Student: The target is a DUF2508 domain-containing protein from Bacillaceae: MGFLTNRKKQQYEQALLDDIYRLQSEWIQVKTVMERSLEPSVEGEHQLKVAEIKYFFLLKEARRLHLNARQK

The starting antibody Fv, numbered sequentially along each chain, is: VH: QVQLQQSGPELVRPGVSVKISCKGSGYFFKGYFMHWVKQSHAESLEWIGVIDPDDGYTNYNQKFKDKATMTVDISSSTAYLELARLTSEDSAIYYCARESLFFGSLAYWGQGTLVTVSS VL: DIVMTQTPKFLLVSAGDKVTITCKASQSARGNPTWYQQKPGQSPKLLIYYNNIRKAGVPDRFTGSGYGTDFTFTISTVQAEDLAVYFCQQSELFYLTFGGGTKVEIK

A model of the two together, with the target as the first chain:
């Protein structure tokens, strides 16, 4: 990380933010489908758990880089 | 299922510190961020900060950086908020709150701890 | 830091009226707002997250909408039990901001 150029660092940080919000959207899509089901699936619960783990992992990386969610 | 049980009300003198507890149950405590929120009156919620129980990372609202200290005890599944050098402006209800699985959505709240600073 | 400006601060309405509460963020963020209800003597209760998704069990009369910096919360047909203070909330990563609250009272 400390060896990236400023331009490549900014591109990496943007991609990280994009991934964080993509995972958030994916979580919501699975959760919404499961809440409309009469019987929640084991596969859906597993998908939610996997998305949670990935999401928190990416949040810790964003924390290390002092990122925020602001748009310009 | 998910429950956040806070310690009882505190009546304290100015200049003293107080430490509020928030015990989480019904979920994997280490896996979720914990937030603290101050309510000075019915129409005021102020975010104090967030703590990651996994490694103790904290991020504070700048307003509270010199006032509040957040810690956790993993073995007891308990989060703590310490308020230093209390004044009458610190009199409020303090809540702990846990996210609903993505950052910024506080689905689970403790019952609140009333702190009253007598002058 | 994002400032959330919530209006109005107070509404006195009749049962059956439509309630509209607005939150304006000082700048855009990728997070979507959350809306809370706090009845007297209770902790805040999450009603709507991700701008417009009702938490399970929240009645259909509560809706959220908006984009960019302008967000709206609506109670289509207010009921006596909806007497509460309502708060919007926005997030940046690792930082939350609450609106100033709207007290809704029923005649």
């Amino acid at each position: 990380m400390g060896f990236l150029t400023n331009r490549k660092k900014q591109q990496y940080e943007q991609a990280l933010l994009d991934d964080i919000y993509r995972l958030q959207s994916e979580w919501i899509q699975v959760k919404t489908v499961m809440e409309r089901s009469l019987e929640p699936s084991v596969e859906g619960e597993h998908q939610l758990k996997v998305a949670e783990i990935k999401y928190f992992f990416l949040l810790k990386e964003a924390r290390r880089l002092h990122l925020n969610a602001r748009q310009k | 299922q998910v429950q956040l049980q806070q310690s009882g009300p505190e009546l304290v003198r100015p200049g003293v510190s107080v430490k509020i507890s928030c015990k989480g149950s019904g979920y994997f405590f280490k896996g979720y961020f914990m937030h603290w929120v101050k309510q000075s009156h019915a129409e005021s919620l102020e975010w104090i900060g967030v703590i990651d129980p996994d490694d103790g990372y904290t991020n504070y609202n700048q307003k509270f950086k010199d006032k509040a200290t957040m810690t956790v005890d993993i073995s007891s599944s308990t989060a703590y908020l310490e308020l230093a050098r209390l004044t009458s402006e610190d009199s409020a209800i303090y809540y702990c709150a846990r996210e609903s699985l993505f950052f910024g959505s506080l689905a689970y709240w403790g019952q609140g701890t009333l702190v009253t600073v007598s002058s | 830091d994002i400032v959330m400006t919530q209006t109005p601060k107070f509404l006195l309405v009749s049962a059956g009226d439509k309630v509209t509460i607005t939150c304006k963020a000082s700048q855009s963020a990728r997070g979507n707002p959350t809306w809370y209800q706090q009845k007297p003597g209770q902790s805040p209760k999450l009603l709507i997250y991700y701008n417009n998704i009702r938490k399970a069990g929240v009645p259909d009369r509560f809706t959220g909408s908006g984009y960019g910096t302008d967000f709206t919360f609506t109670i289509s047909t207010v009921q006596a039990e909806d007497l509460a203070v309502y708060f919007c909330q926005q997030s940046e990563l690792f930082y939350l901001t609450f609106g100033g609250g709207t007290k809704v009272e029923i005649k």

Tutor: All structures and binding changes here are computed predictions, not laboratory measurements.

Student: Is H:Phe102→Pro, in the binder's CDR-H3, expected to increase affinity for the target?

Tutor: Yes, an increase is expected, and this mutant becomes the incumbent. The phenylalanine lies against the target's Gln24, Trp27 and Tyr55, whereas proline keeps only Gln24. The binder also shifts position: H:Phe33 gains contact with Lys60 and Arg63, and H:Asp52 with Lys60, while salt bridges to Arg63 and Arg70 break. Proline restricts the backbone, so the benefit may come from loop shape and the new seating.

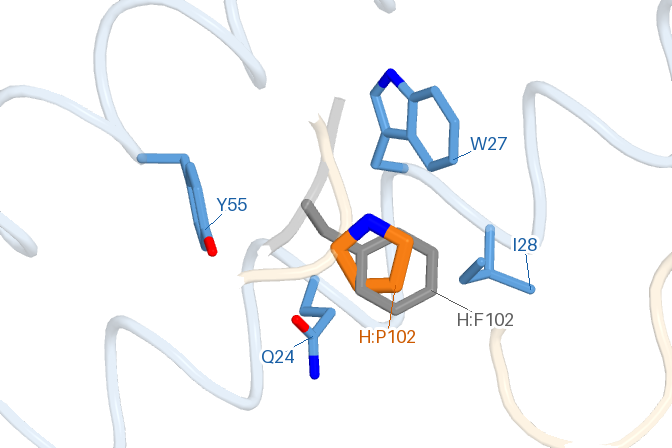
H:Phe102→Pro beside target Gln24, Trp27, Ile28 and Tyr55, with the old side chain gray, the new one orange and target residues blue. The close-ups each come from a single predicted structure, whose polar contacts are dashed; the text goes by what most predictions agree on, which may be fewer bonds.

Student: Which direction does binding move with L:Glu92→Asp and L:Leu96→Tyr together?

Tutor: Upward, by prediction, so both mutations join the incumbent. Neither of the old CDR-L3 residues has a steady target contact at this stage. The aspartate has none either, and the tyrosine just grazes Arg63. Elsewhere, H:Asn59 gains a hydrogen bond to the target's Arg70 and H:Pro102 settles against Trp27 and Ile28, while H:Phe103 loses its contacts with Ile20 and Tyr55. The effect looks indirect, and neither mutation can be credited alone.

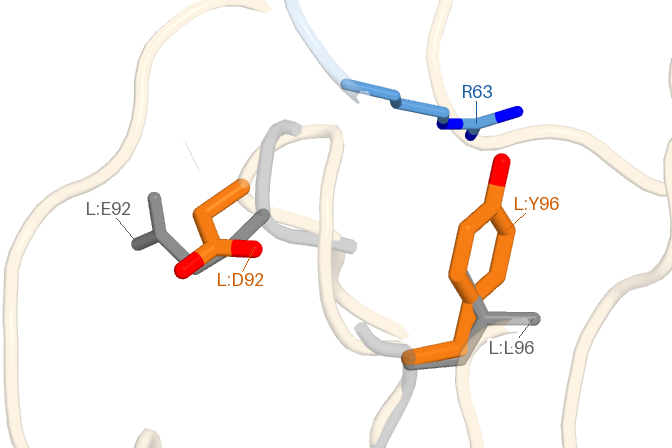
L:Glu92→Asp and L:Leu96→Tyr, shown with target Arg63.

Student: State whether H:Asp54→Gly with L:Tyr49→Ile is favourable or unfavourable for binding.

Tutor: Neither; the pair looks neutral in the prediction, and the incumbent stays. H:Asp54, in CDR-H2, forms a salt bridge with the target's Lys60, and the framework residue L:Tyr49 rests on Trp27. Neither replacement keeps a steady contact. Those interactions seem dispensable, although a paired change could hide opposing effects.

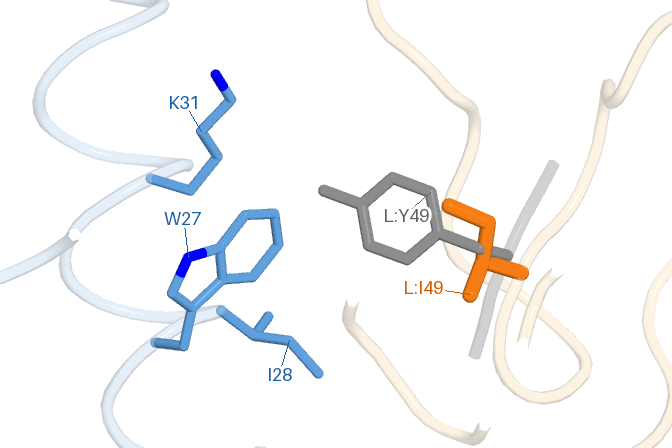
L:Tyr49→Ile, shown with target Trp27, Ile28 and Lys31.

Student: Is L:Asn52→Ser expected to increase affinity?

Tutor: No; no change is expected, and we keep the asparagine. Neither residue makes steady contact with the target from this CDR-L2 position, so exchanging one small polar side chain for another plausibly matters little.

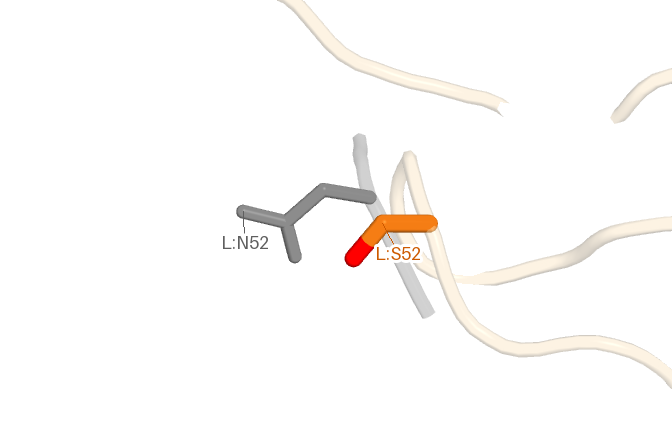
L:Asn52→Ser, with no target residue near enough to be drawn.

Student: Which way does binding move with H:Gly104→Phe?

Tutor: Downward in the model, so the glycine stays. In CDR-H3 it only brushes the target's Tyr55. Phenylalanine packs against Tyr21 and makes a backbone hydrogen bond to Tyr55, but other contacts suffer. H:Tyr32 loses its packing on Glu52, H:Pro102 leaves Ile28, and H:Phe103 loses its backbone hydrogen bond to Gln24. The loop may need glycine's small size or backbone freedom to seat its neighbours.

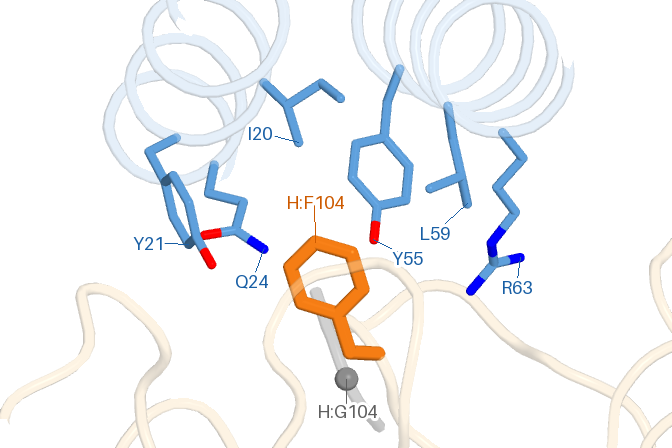
H:Gly104→Phe among target Ile20, Tyr21, Gln24, Tyr55, Leu59 and Arg63.

Student: Is H:Phe103→Arg favourable or unfavourable?

Tutor: Unfavourable, according to the prediction, and it is not kept. This CDR-H3 phenylalanine sits against the target's Tyr21 and Gln24, with a backbone hydrogen bond to Gln24. Arginine packs on Tyr21 and Tyr55 and hydrogen-bonds to both, the latter through backbone, but gives up Gln24. L:Phe94 also loses Leu17. A flexible, charged side chain may suit this uncharged patch less well than a ring, even with new hydrogen bonds.

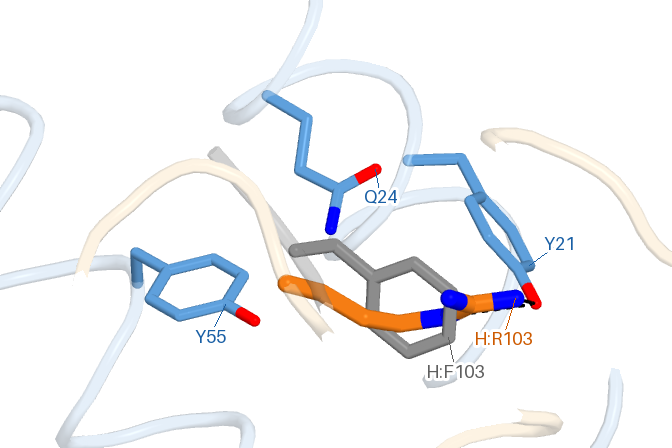
H:Phe103→Arg beside target Tyr21, Gln24 and Tyr55.

Student: Should we expect H:Asp55→Gln to increase affinity?

Tutor: No; predicted affinity is about the same, and the incumbent stands. The CDR-H2 aspartate has a salt bridge to the target's Arg64, which neutral glutamine hardly reaches. H:Asn59 also loses its hydrogen bond to Arg70. However, H:Asp52 gains packing on Lys60, and H:Lys30 gains a backbone hydrogen bond to it. These may compensate, or the salt bridge may simply contribute little.

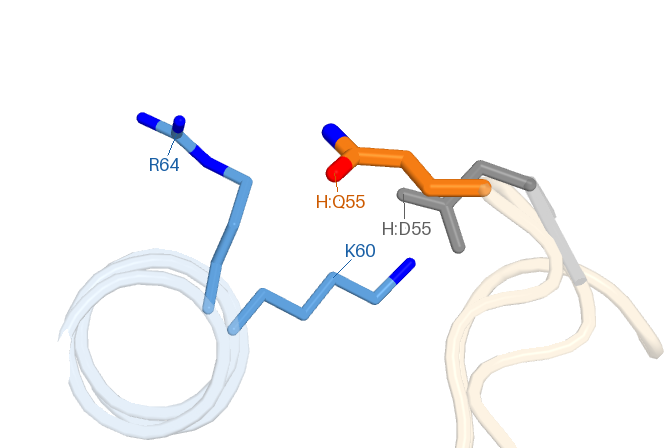
H:Asp55→Gln, shown with target Lys60 and Arg64.

Student: Which direction does binding move with L:Ala56→Arg?

Tutor: Nowhere; the prediction stays flat, and alanine remains. This CDR-L2 residue makes only glancing contact with the target's Glu35, and so does arginine. Opposite charges could pair, but no salt bridge appears. L:Tyr95 picks up contact with His66, without evident benefit.

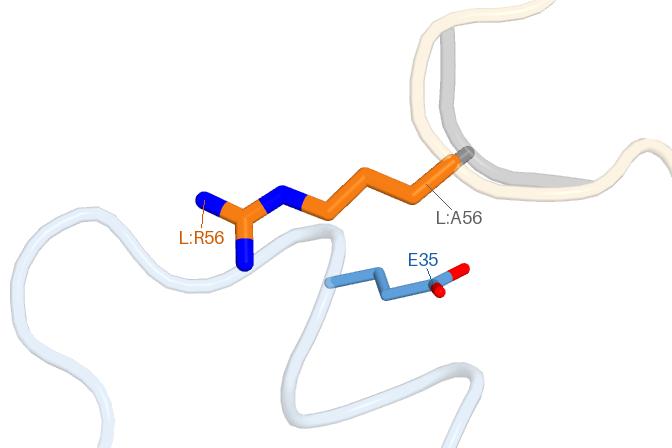
L:Ala56→Arg near target Glu35.

Student: State whether L:Leu93→Phe is favourable or unfavourable.

Tutor: Neither; it is modelled as neutral, so leucine stays. From CDR-L3, leucine packs on the target's Ile20 and Leu59 and makes a backbone hydrogen bond to Arg63. Phenylalanine retains all that and extends to Leu17, Asn68 and Ala69. Other light-chain residues gain contacts along Asn68 to Arg70, but L:Arg30 loses its salt bridge to Asp18, H:Tyr57 leaves Leu67, and H:Asn59 releases Arg70. Either hydrophobic residue seems to fit, with gains perhaps cancelled by losses.

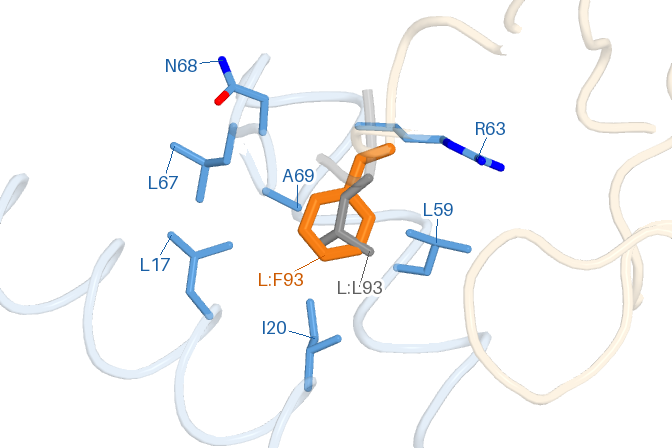
L:Leu93→Phe among target Leu17, Ile20, Leu59, Arg63, Asn68 and Ala69.

Student: Is H:Tyr57→Arg expected to increase affinity?

Tutor: No; no real change is expected, and the incumbent holds. The CDR-H2 tyrosine lies against the target's Arg63 and Leu67, while arginine lies against Arg64 instead. Among other adjustments, H:Tyr32 gains a hydrogen bond to Lys49 and H:Asn59 loses its bond to Arg70. A positive charge near target arginines might repel, but a flexible side chain can perhaps pack while turning its charge toward water.

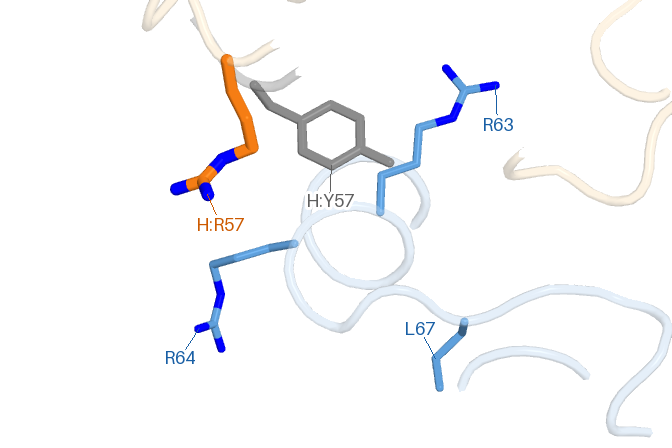
H:Tyr57→Arg beside target Arg63, Arg64 and Leu67.

Student: Where does binding go with H:Leu101→Phe?

Tutor: It stays level in the model, and the mutation is left behind. This CDR-H3 leucine contacts the target's Trp27, Glu52 and Tyr55. Phenylalanine adds Gln24 and Phe56, while H:Pro102 comes off Ile28. The largely aromatic patch accommodates a ring, but covering more of it apparently brings no net advantage.

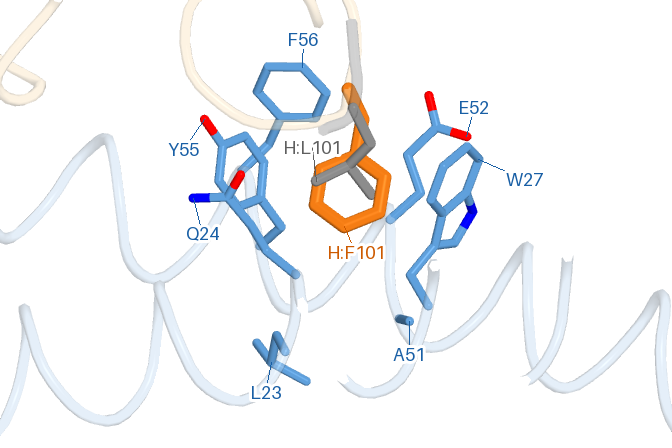
H:Leu101→Phe among target Gln24, Trp27, Glu52, Tyr55 and Phe56.

Student: Is H:Phe103→Tyr favourable or unfavourable?

Tutor: Neither; it is predicted to be neutral, and we keep phenylalanine. Tyrosine retains packing on the target's Gln24, trades Tyr21 for Tyr55, and switches the backbone hydrogen bond from Gln24 to Tyr55. Arginine makes the same switch and fares worse, so that switch alone is unlikely to explain its decline. The aromatic ring, or the packing on Gln24, is more likely what matters.

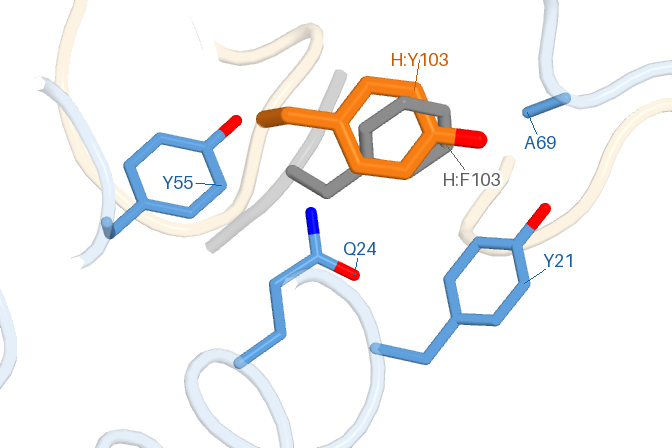
H:Phe103→Tyr, shown with target Tyr21, Gln24, Tyr55 and Ala69.

Student: Is H:Leu101→Pro expected to increase affinity?

Tutor: Yes, an increase is expected, and this mutant becomes the incumbent. Proline keeps leucine's contacts with the target's Trp27 and Glu52 and exchanges Tyr55 for Phe56, while H:Asn59 loses its hydrogen bond to Arg70. Phenylalanine also reaches Phe56 without helping, so that contact is an insufficient explanation. Adjacent prolines may instead hold CDR-H3 in a shape that fits the target's helices.

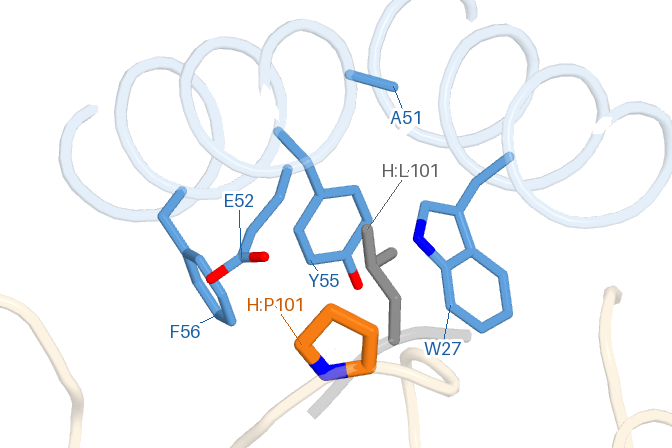
H:Leu101→Pro beside target Trp27, Ala51, Glu52, Tyr55 and Phe56.

Student: Which direction does binding move with H:Tyr57→Trp?

Tutor: Downward, as computed, so tyrosine stays. In the present incumbent it packs against the target's Arg63 and Arg64, whereas tryptophan keeps only Arg63. The larger rigid ring may fit this spot poorly. Arginine, tolerated here in the previous incumbent, is flexible and does reach Arg64, which agrees with that reading.

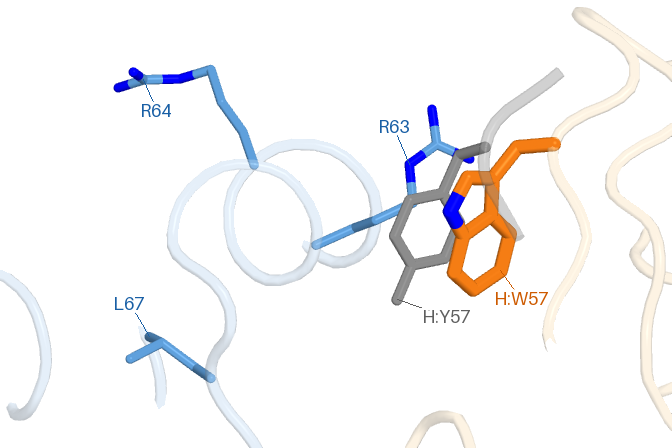
H:Tyr57→Trp, shown with target Arg63, Arg64 and Leu67.

Student: State whether H:Glu99→Arg is favourable or unfavourable.

Tutor: Unfavourable in the prediction, and the incumbent stands. This CDR-H3 glutamate packs on the target's Phe56 and forms a salt bridge with Arg63. Arginine loses both and only skims Tyr55 and Leu59, and H:Tyr32 loses its hold on Glu52 and Phe56. H:Asp52 and H:Asp55 take up salt bridges to Arg63, and H:Pro102 gains a backbone hydrogen bond to Gln24, but these apparently fall short. Charge reversal and added length probably both disturb the site.

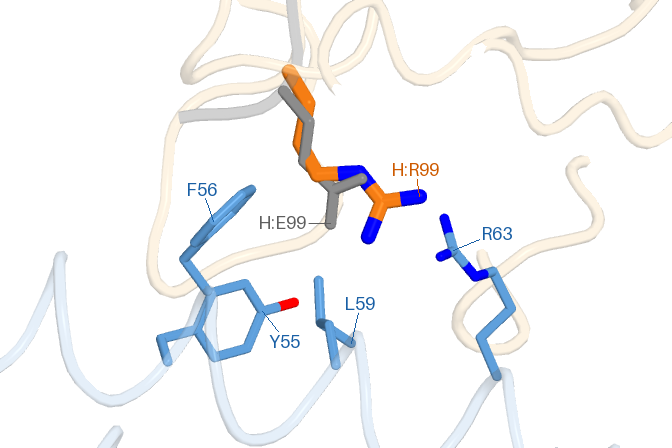
H:Glu99→Arg among target Tyr55, Phe56, Leu59 and Arg63.

Student: Which design comes out best overall?

Tutor: The one carrying H:Leu101→Pro, H:Phe102→Pro, L:Glu92→Asp and L:Leu96→Tyr. It is predicted to bind far better than the starting design, though its modelled interface is only moderately confident.

Its sequence is: VH: QVQLQQSGPELVRPGVSVKISCKGSGYFFKGYFMHWVKQSHAESLEWIGVIDPDDGYTNYNQKFKDKATMTVDISSSTAYLELARLTSEDSAIYYCARESPPFGSLAYWGQGTLVTVSS VL: DIVMTQTPKFLLVSAGDKVTITCKASQSARGNPTWYQQKPGQSPKLLIYYNNIRKAGVPDRFTGSGYGTDFTFTISTVQAEDLAVYFCQQSDLFYYTFGGGTKVEIK

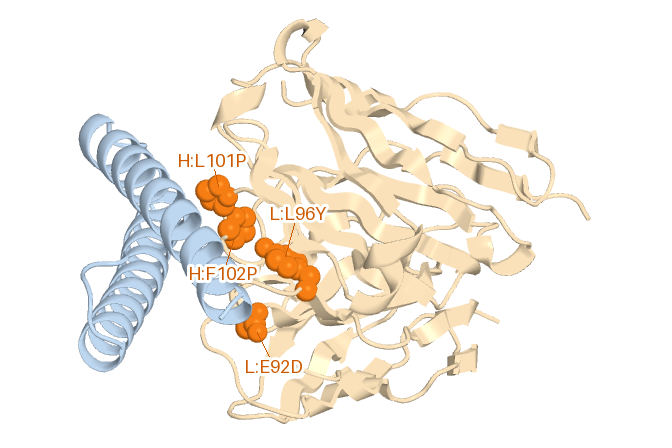
The whole final complex, with the target pale blue, the binder pale orange and side chains that differ from the start as orange spheres.

Student: What does this target want from a binder?

Tutor: The predictions favour rings and compact hydrophobic side chains against its helices. H:Pro101 meets the target's Trp27, Glu52 and Phe56, with proline also preferred at H:102. H:Tyr32 hydrogen-bonds to Lys49 and Glu52, and H:Phe33 covers Phe56, Leu59, Lys60 and Arg63. H:103 suits phenylalanine or tyrosine against Gln24, and L:93 suits leucine or phenylalanine against Leu59. L:Tyr49, L:Tyr50 and L:Ile53 gather around Ile28, while L:Asp92 and L:Tyr96 are supported only as a pair.

The target's basic patch of Lys60, Arg63 and Arg64 is met by acidic residues. H:Glu99 looks the most worth preserving, since H:Asp54 and H:Asp55 appear replaceable. The predictions argue against arginine at H:99 or H:103, phenylalanine in place of H:Gly104, and tryptophan at H:57. Overall, they appear to favour a well-seated CDR-H3 over larger side chains that merely touch more of the target.